Side-chain substitutions in an antibody Fv against the anti-sigma F factor antagonist

The binder covers a mostly helical surface of the anti-sigma F factor antagonist from Eubacteriales, where exposed hydrophobic side chains lie among lysines and arginines. All structures and binding effects described here are computed, not measured.

Target sequence: MNLEFEYIKEDKLLIVKIIAEIDHHTTEKLRRKIDNEITRYMPRKVIFNFDKVSFMDSAGIGMIIGRYKIIKMLGGELEIKNVSRSIRKVFEMSGITKIIKLEEGEVYA

Starting Fv: VH: QVQLVQSGAEVKKPGASVKVSCKASGYTFTTHTISWVRQAPGQGIEWMGWILIKYGKTNYAQKVQGRVTMTTDRSTSTAYMDLRSLRSDDTAVYYCARDSFDFSSSDGDWGGMDVWGQGTTVTVSS VL: DVVMTQSPLSLPVTLGQPASISCRSSQSLVFGFFNLGLNWFQQRPGQSPRRLIYKLSNRSSGVPDRFSGSGSGTDFTLKISRVEAEDVGFYYCMQNLHLPYTFGGGTKVEIK

Predicted complex (target, then binder):
């Protein structure tokens, strides 16, 4: 199981726990599953929980940016939490932190 | 062939309203957004807003917020832009344009405005 | 709002010679690995705009290969390798990464 989803109805919050390496082999399936849940729930806020993500490459950055655009087009917001030091550096070098907030702290659920 | 065909030119007095139509063909109407832009005589292009047709979600530029309503009729594949309380500086050519992003496929082109209508001239004069 | 600044405002060109139009954004539209959010449009006299380039450097269908886009970070360029008479008109950059979508002020290309 590469993903776990939790939807908190009263907050219109979708929590996406990613349990996989995020690379060229995995991004197609991850992207489609995430998009299905976003479309199903139309969340006001999405949190990507990275606490199980140990590797991410440029395909992974592309997947994240694409999800950011979809969420913003739907009027929502995207946060990313529990990023390891190495993954944080990937986000920072990519420039993605200029448009997507990296939050520290517990993902409730 | 993807095509957007707009309604004809309009002449209006200040304070009136105008409703411009944009009929789409050659693709599934609900899978894309429609943007509206305008171009005053001798001026550049100003984005007015868009409608996410599948979800009925709109986003309006701050300059026209409160005066504009963007709607659709799915049965005729037609988008509408209604601009109220017209002023002389609303005189422009109004365009509808399709965003190339396809909601039915999250892998679509992320570029903007790949297909444009022919334009609708709106003249506001006393 | 992301401000898009074009230069020059007027670009007289000689047929058969290269031409170059610059666009600068107030925020980055290119993220190390990905070219998102930067588009170029052509508006010939009396016509509606036509998209030339999307995602920084991808030519739209039917656009001649004499048009190319490039750039990084906040600085972008549209090049015409050999100007033809039909290239007369206005050129606009546009960003569609952040709402509201914003256009550059335009560059008028004309034959001198």
């Amino acid at each position: 199981m590469n993903l776990e989803f939790e939807y908190i109805k009263e907050d219109k919050l979708l929590i996406v726990k990613i349990i996989a390496e995020i690379d060229h082999h995995t991004t197609e399936k991850l992207r489609r599953k995430i998009d299905n849940e976003i479309t199903r729930y139309m969340p006001r806020k999405v949190i990507f929980n990275f606490d199980k993500v140990s590797f991410m490459d440029s395909a992974g950055i592309g997947m994240i940016i694409g999800r950011y655009k979809i969420i913003k087009m739907l009027g929502g917001e995207l946060e990313i939490k529990n990023v390891s030091r190495s993954i944080r550096k990937v986000f920072e070098m990519s420039g993605i932190t200029k448009i997507i907030k990296l939050e520290e702290g517990e993902v409730y659920a | 062939q993807v095509q957007l065909v707009q309604s004809g030119a309009e002449v209006k007095k200040p304070g009136a309203s105008v409703k411009v139509s944009c009929k789409a063909s050659g693709y599934t109407f609900t899978t894309h957004t429609i943007s509206w832009v305008r171009q005053a005589p001798g001026q550049g292009i100003e984005w007015m807003g868009w409608i996410l047709i599948k979800y009925g979600k709109t986003n309006y530029a701050q300059k026209v917020q409160g005066r504009v309503t963007m709607t659709t009729d799915r049965s005729t594949s037609t988008a509408y832009m209604d601009l109220r309380s017209l002023r002389s500086d609303d005189t422009a050519v109004y365009y509808c344009a399709r965003d190339s992003f396809d909601f039915s496929s999250s892998d679509g082109d992320w570029g903007g405005m790949d297909v444009w209508g022919q334009g609708t001239t709106v003249t506001v004069s006393s | 709002d992301v401000v898009m600044t074009q230069s020059p405002l007027s670009l007289p060109v000689t047929l058969g010679q290269p031409a170059s139009i610059s666009c600068r954004s107030s925020q980055s539209l290119v993220f190390g690995f990905f070219n998102l959010g930067l588009n170029w449009f052509q508006q010939r006299p009396g016509q509606s705009p036509r998209r030339l380039i999307y995602k920084l450097s991808n030519r739209s269908s039917g656009v001649p290969d004499r048009f190319s886009g490039s750039g990084s970070g906040t600085d972008f360029t549209l090049k015409i390798s050999r100007v033809e008479a039909e290239d007369v008109g206005f050129y606009y950059c546009m960003q569609n990464l952040h709402l509201p979508y914003t256009f550059g002020g335009g560059t008028k290309v004309e034959i001198k």

Numbering is sequential along each chain, and residues without a heavy-chain or light-chain label belong to the target. Initially, heavy-chain Trp50, Leu52 and Tyr55 cover the region around Met73 and Leu74, the third heavy-chain loop meets Lys69 and Ile70, and the first light-chain loop gathers around Ile65.

1. The first step puts arginine in place of heavy-chain Leu52 and histidine in place of light-chain Tyr101. Of the two designs, the starting one is predicted to bind far better, and it remains the current lead. The leucine rests against Met73 and Leu74, while the tyrosine only grazes Lys69. The variant cannot be placed reliably on the target. A charge may be poorly tolerated on that hydrophobic patch, but neither substitution is tested alone.

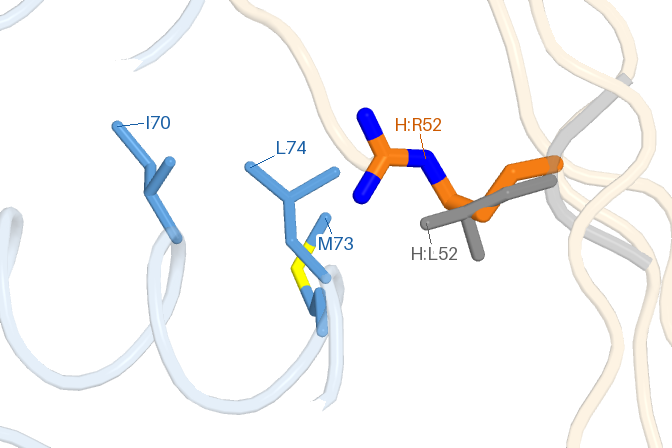
Arginine (orange) in place of heavy-chain Leu52 (gray), overlaid on the earlier pose beside target Ile70, Met73 and Leu74 (blue). The close-ups each come from a single predicted structure, whose polar contacts are dashed; the discussion ignores those that don't recur across predictions.

2. With leucine in place of light-chain Phe34 and isoleucine in place of light-chain Leu38, the predicted change in binding is an increase, and both are carried forward. The phenylalanine lay against Ser58, Ile61, Gly62 and Ile65. In a shifted pose, its replacement meets Ser94, Gly95 and Ile96 and forms a backbone hydrogen bond with Ser94, which light-chain Gly32 gives up. Heavy-chain Thr33 and Lys57 now reach Met73 and Leu74, respectively. Light-chain position 38 has no stable target contact in either form, although an indirect contribution remains possible.

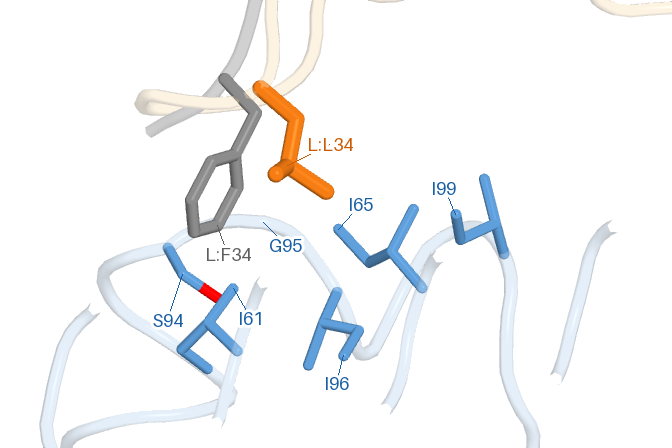
Leucine in place of light-chain Phe34, with the old binder overlaid on the new pose, near Ile65, Ser94, Gly95 and Ile96.

3. Consider isoleucine in place of heavy-chain Phe103. It is predicted to help binding and joins the current lead. Both residues contact Ile70, but a backbone hydrogen bond to Arg31 disappears, as does the contact of heavy-chain Tyr55 with Ile70. These losses do not explain the gain; a compact aliphatic group may simply fit better here.

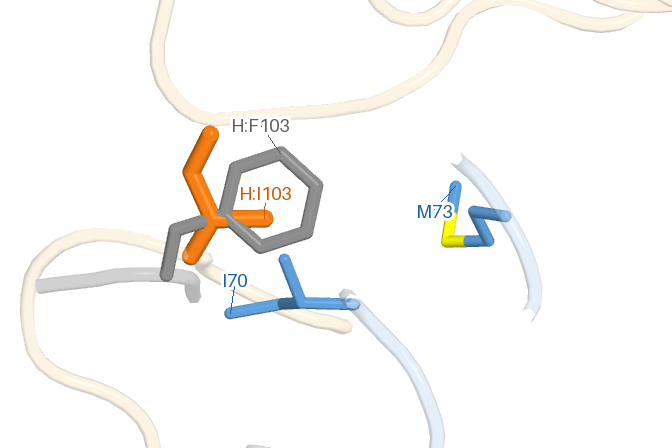
Isoleucine in place of heavy-chain Phe103, beside Ile70 and Met73.

4. With phenylalanine in place of heavy-chain Trp110, binding is expected to deteriorate, so tryptophan stays. The indole spans Ile65, Tyr68 and Lys69, whereas the smaller ring exchanges Tyr68 for Gly66. That exchange alone does not establish a cause.

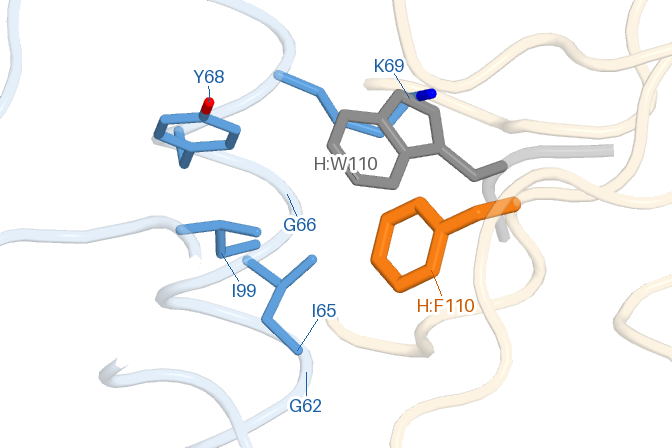
Phenylalanine in place of heavy-chain Trp110, among Ile65, Gly66, Tyr68 and Lys69.

5. With arginine in place of light-chain Pro100, predicted affinity increases over the current lead, and the substitution is retained. Neither residue holds a contact with the target. However, neighbouring light-chain Leu99 now settles against Lys72 and Met73, while the first light-chain loop loses a hydrogen bond to Ser94 and a contact with Ile96. Removing proline's backbone constraint may let the third light-chain loop present its leucine better.

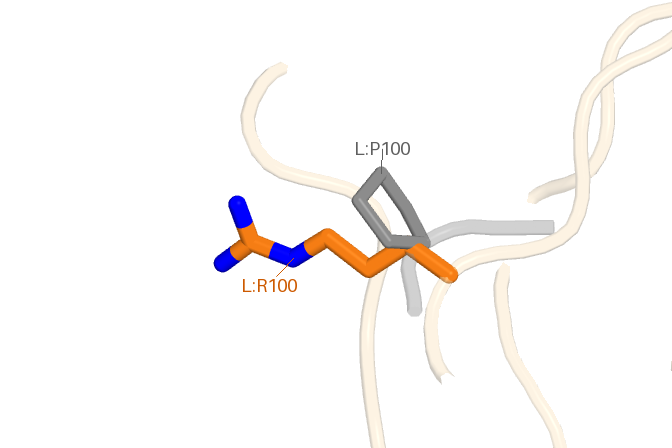
Arginine in place of light-chain Pro100, with no target residue near enough to draw.

6. For phenylalanine in place of light-chain Leu36, the computed outlook for binding is negative, and leucine is kept. Either side chain touches Ile65, which light-chain Leu34 also reaches in the variant. The contacts leave the decline unexplained.

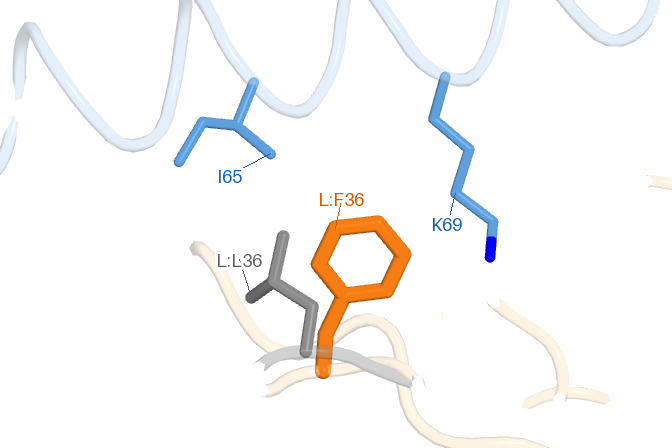
Phenylalanine in place of light-chain Leu36, beside Ile65 and Lys69.

7. Between the current lead and a variant with valine in place of heavy-chain Thr33, neither is predicted to bind appreciably better, so threonine stays. These similarly shaped residues both meet Met73, suggesting that the hydroxyl is dispensable. A new contact between heavy-chain Ser106 and Met63 brings no evident benefit.

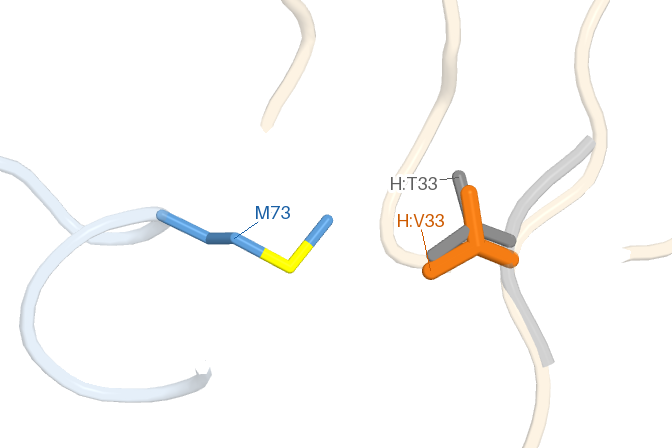
Valine in place of heavy-chain Thr33, beside Met73.

8. For leucine in place of heavy-chain Tyr55, the modelled change in binding is a decrease, and the current lead stands. Leucine preserves the packing against Thr39, Met42 and Leu74 but cannot reproduce tyrosine's hydrogen bond to Thr39. This partly polar site appears to reward a hydrophobic ring that carries a hydroxyl.

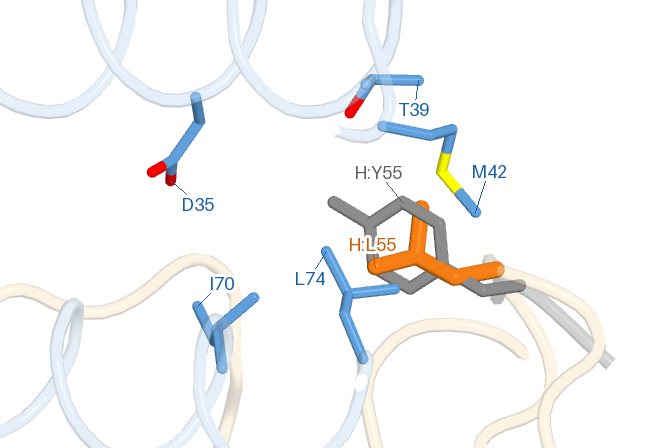
Leucine in place of heavy-chain Tyr55, near Thr39, Met42 and Leu74.

9. The next step puts histidine in place of light-chain Leu34. It is predicted to hurt binding and is set aside. In the current lead, leucine contacts Gly95 and Ile99 and makes a backbone hydrogen bond with Ser94; histidine sustains none of these. The more polar ring probably sits poorly on this nonpolar patch, displacing the backbone as well.

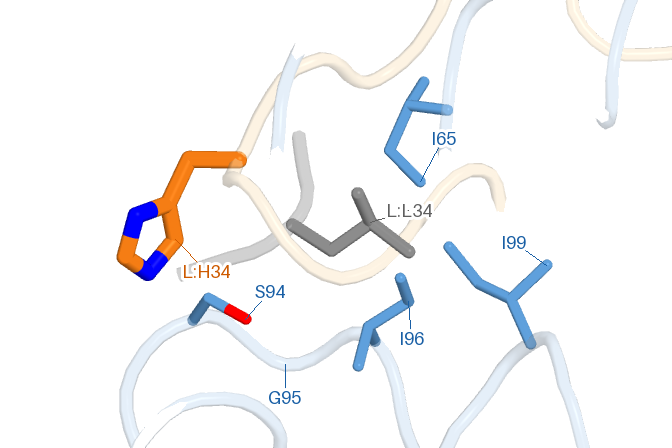
Histidine in place of light-chain Leu34, near Ser94, Gly95 and Ile99.

10. With methionine in place of heavy-chain Lys57 and tryptophan in place of heavy-chain Gly108, binding is expected to weaken, and neither is adopted. Methionine meets Leu74 as lysine did. Glycine only brushed Gly62, Ile65 and Gly66, whereas tryptophan lies against Gly62, and light-chain Leu34 trades Ile99 for Ile65, Ser94 and Ile96. Bulk so near the helix may disturb the neighbouring loop, but the two effects cannot be separated.

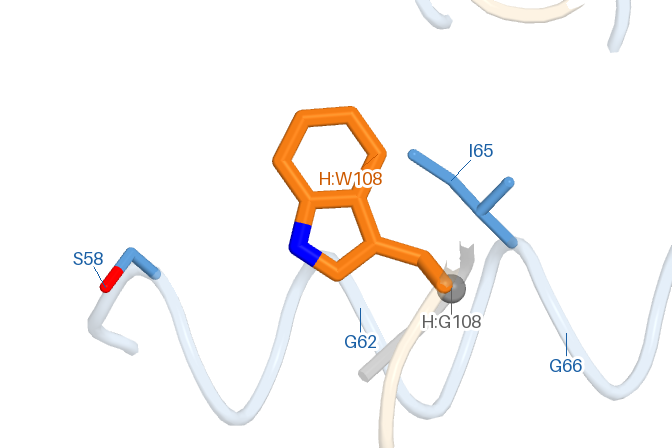
Tryptophan in place of heavy-chain Gly108, near Ser58, Gly62, Ile65 and Gly66.

11. With leucine in place of heavy-chain Trp110, predicted affinity is roughly maintained, and the current lead is unchanged. Leucine still covers Ile65 and Lys69 but loses Tyr68 and the hydrogen bond that tryptophan now makes to the Ile65 backbone. Gains elsewhere, including a backbone hydrogen bond from light-chain Asn96 to Lys69, may compensate. Since leucine is tolerated, neither smaller size nor the loss of Tyr68 readily accounts for the result in step 4.

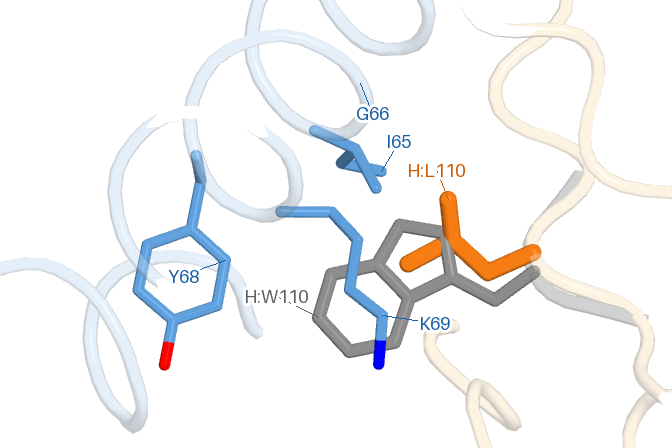
Leucine in place of heavy-chain Trp110, among Ile65, Gly66, Tyr68 and Lys69.

12. For valine in place of heavy-chain Thr33 together with aspartate in place of light-chain Asn96, the computed binding outlook is about neutral, and neither is kept. Valine again preserves the Met73 contact. Aspartate, like asparagine, only skims Lys69, so the added charge yields no salt bridge. Heavy-chain Gly108 gains a backbone hydrogen bond with Gly62, to no apparent advantage.

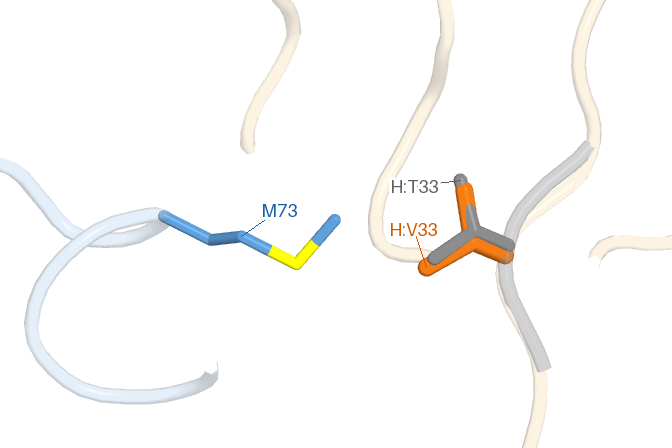
Valine in place of heavy-chain Thr33, shown with Met73.

13. Of the current lead and a variant with tyrosine in place of heavy-chain Ile103, the lead is the better predicted binder and is retained. Both residues contact Ile70 and form a backbone hydrogen bond to Arg67, so their contacts do not distinguish them. Together with step 3, the result suggests a preference for a branched aliphatic side chain over a ring.

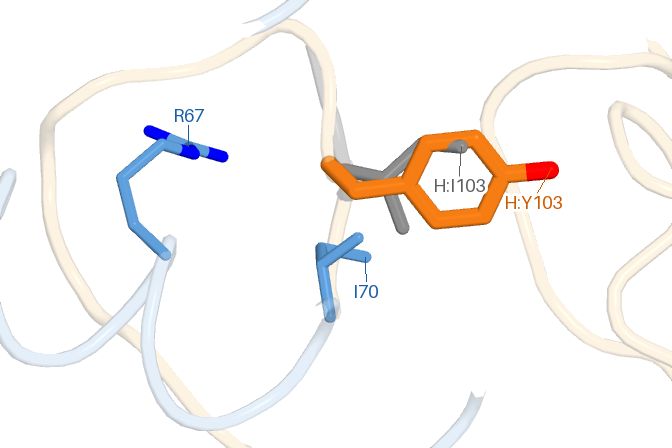
Tyrosine in place of heavy-chain Ile103, beside Arg67 and Ile70.

14. With tryptophan in place of heavy-chain Ile103 and tyrosine in place of heavy-chain Ser106, the predicted change in binding is a large decrease, and both are rejected. Tryptophan extends from Ile70 to Met73 and Leu74 but loses the Arg67 hydrogen bond. Tyrosine exchanges serine's backbone bond with Met63 for one to Arg31 and lies against Asp35, Thr39 and Ile70. The pose shifts, parting heavy-chain Thr33 from Met73 and heavy-chain Phe101 from Gly66 and Lys69. The combined bulk plausibly unseats the loop.

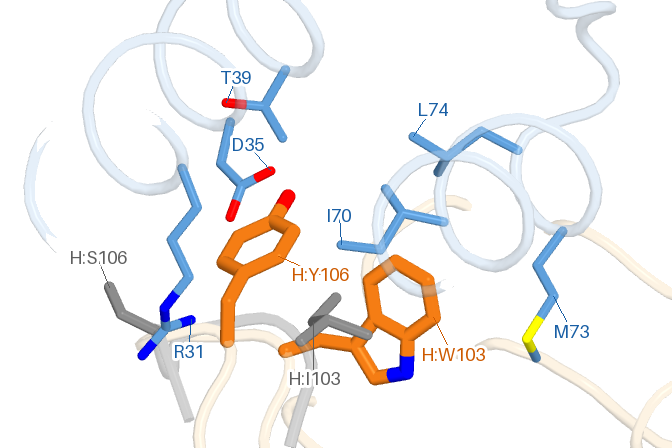
Tryptophan and tyrosine in place of heavy-chain Ile103 and Ser106, with the old binder overlaid on the new pose, near Arg31, Asp35, Thr39, Ile70, Met73 and Leu74.

The best design is the lead from step 5, carrying heavy-chain Ile103 and light-chain Leu34, Ile38 and Arg100. It is predicted to bind far better than the starting Fv, with a confidently modelled interface.

Final Fv: VH: QVQLVQSGAEVKKPGASVKVSCKASGYTFTTHTISWVRQAPGQGIEWMGWILIKYGKTNYAQKVQGRVTMTTDRSTSTAYMDLRSLRSDDTAVYYCARDSFDISSSDGDWGGMDVWGQGTTVTVSS VL: DVVMTQSPLSLPVTLGQPASISCRSSQSLVFGFLNLGINWFQQRPGQSPRRLIYKLSNRSSGVPDRFSGSGSGTDFTLKISRVEAEDVGFYYCMQNLHLRYTFGGGTKVEIK

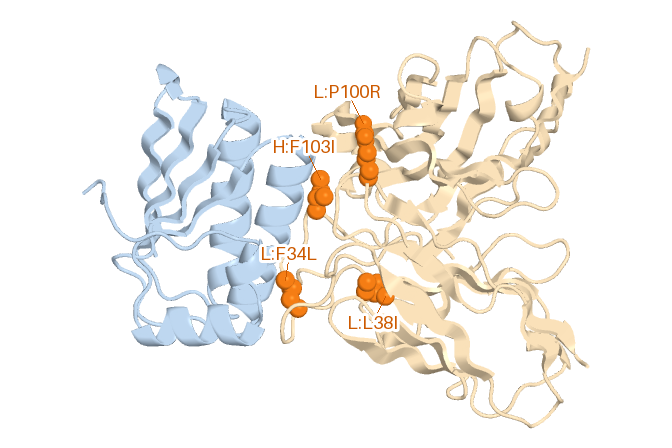
The final complex, with the target pale blue, the binder pale orange and the substituted side chains as orange spheres.

Against this target, the predictions favor hydrophobic cover of Met73 and Leu74, supplied by heavy-chain Trp50 and Leu52 and light-chain Leu99, alongside a heavy-chain Tyr55 that also hydrogen-bonds to Thr39. They favor aliphatic side chains at heavy-chain 103 against Ile70, light-chain 36 against Ile65, and light-chain 34 beside Gly95 and Ile99. Heavy-chain 110 accepts tryptophan or leucine, heavy-chain 33 accepts threonine or valine, and light-chain 100 does better with arginine than proline. The predictions disfavor rings at the three aliphatic positions and phenylalanine at heavy-chain 110. On the weaker evidence of paired substitutions, they also discourage charge at heavy-chain 52 and bulk at heavy-chain 106 and 108.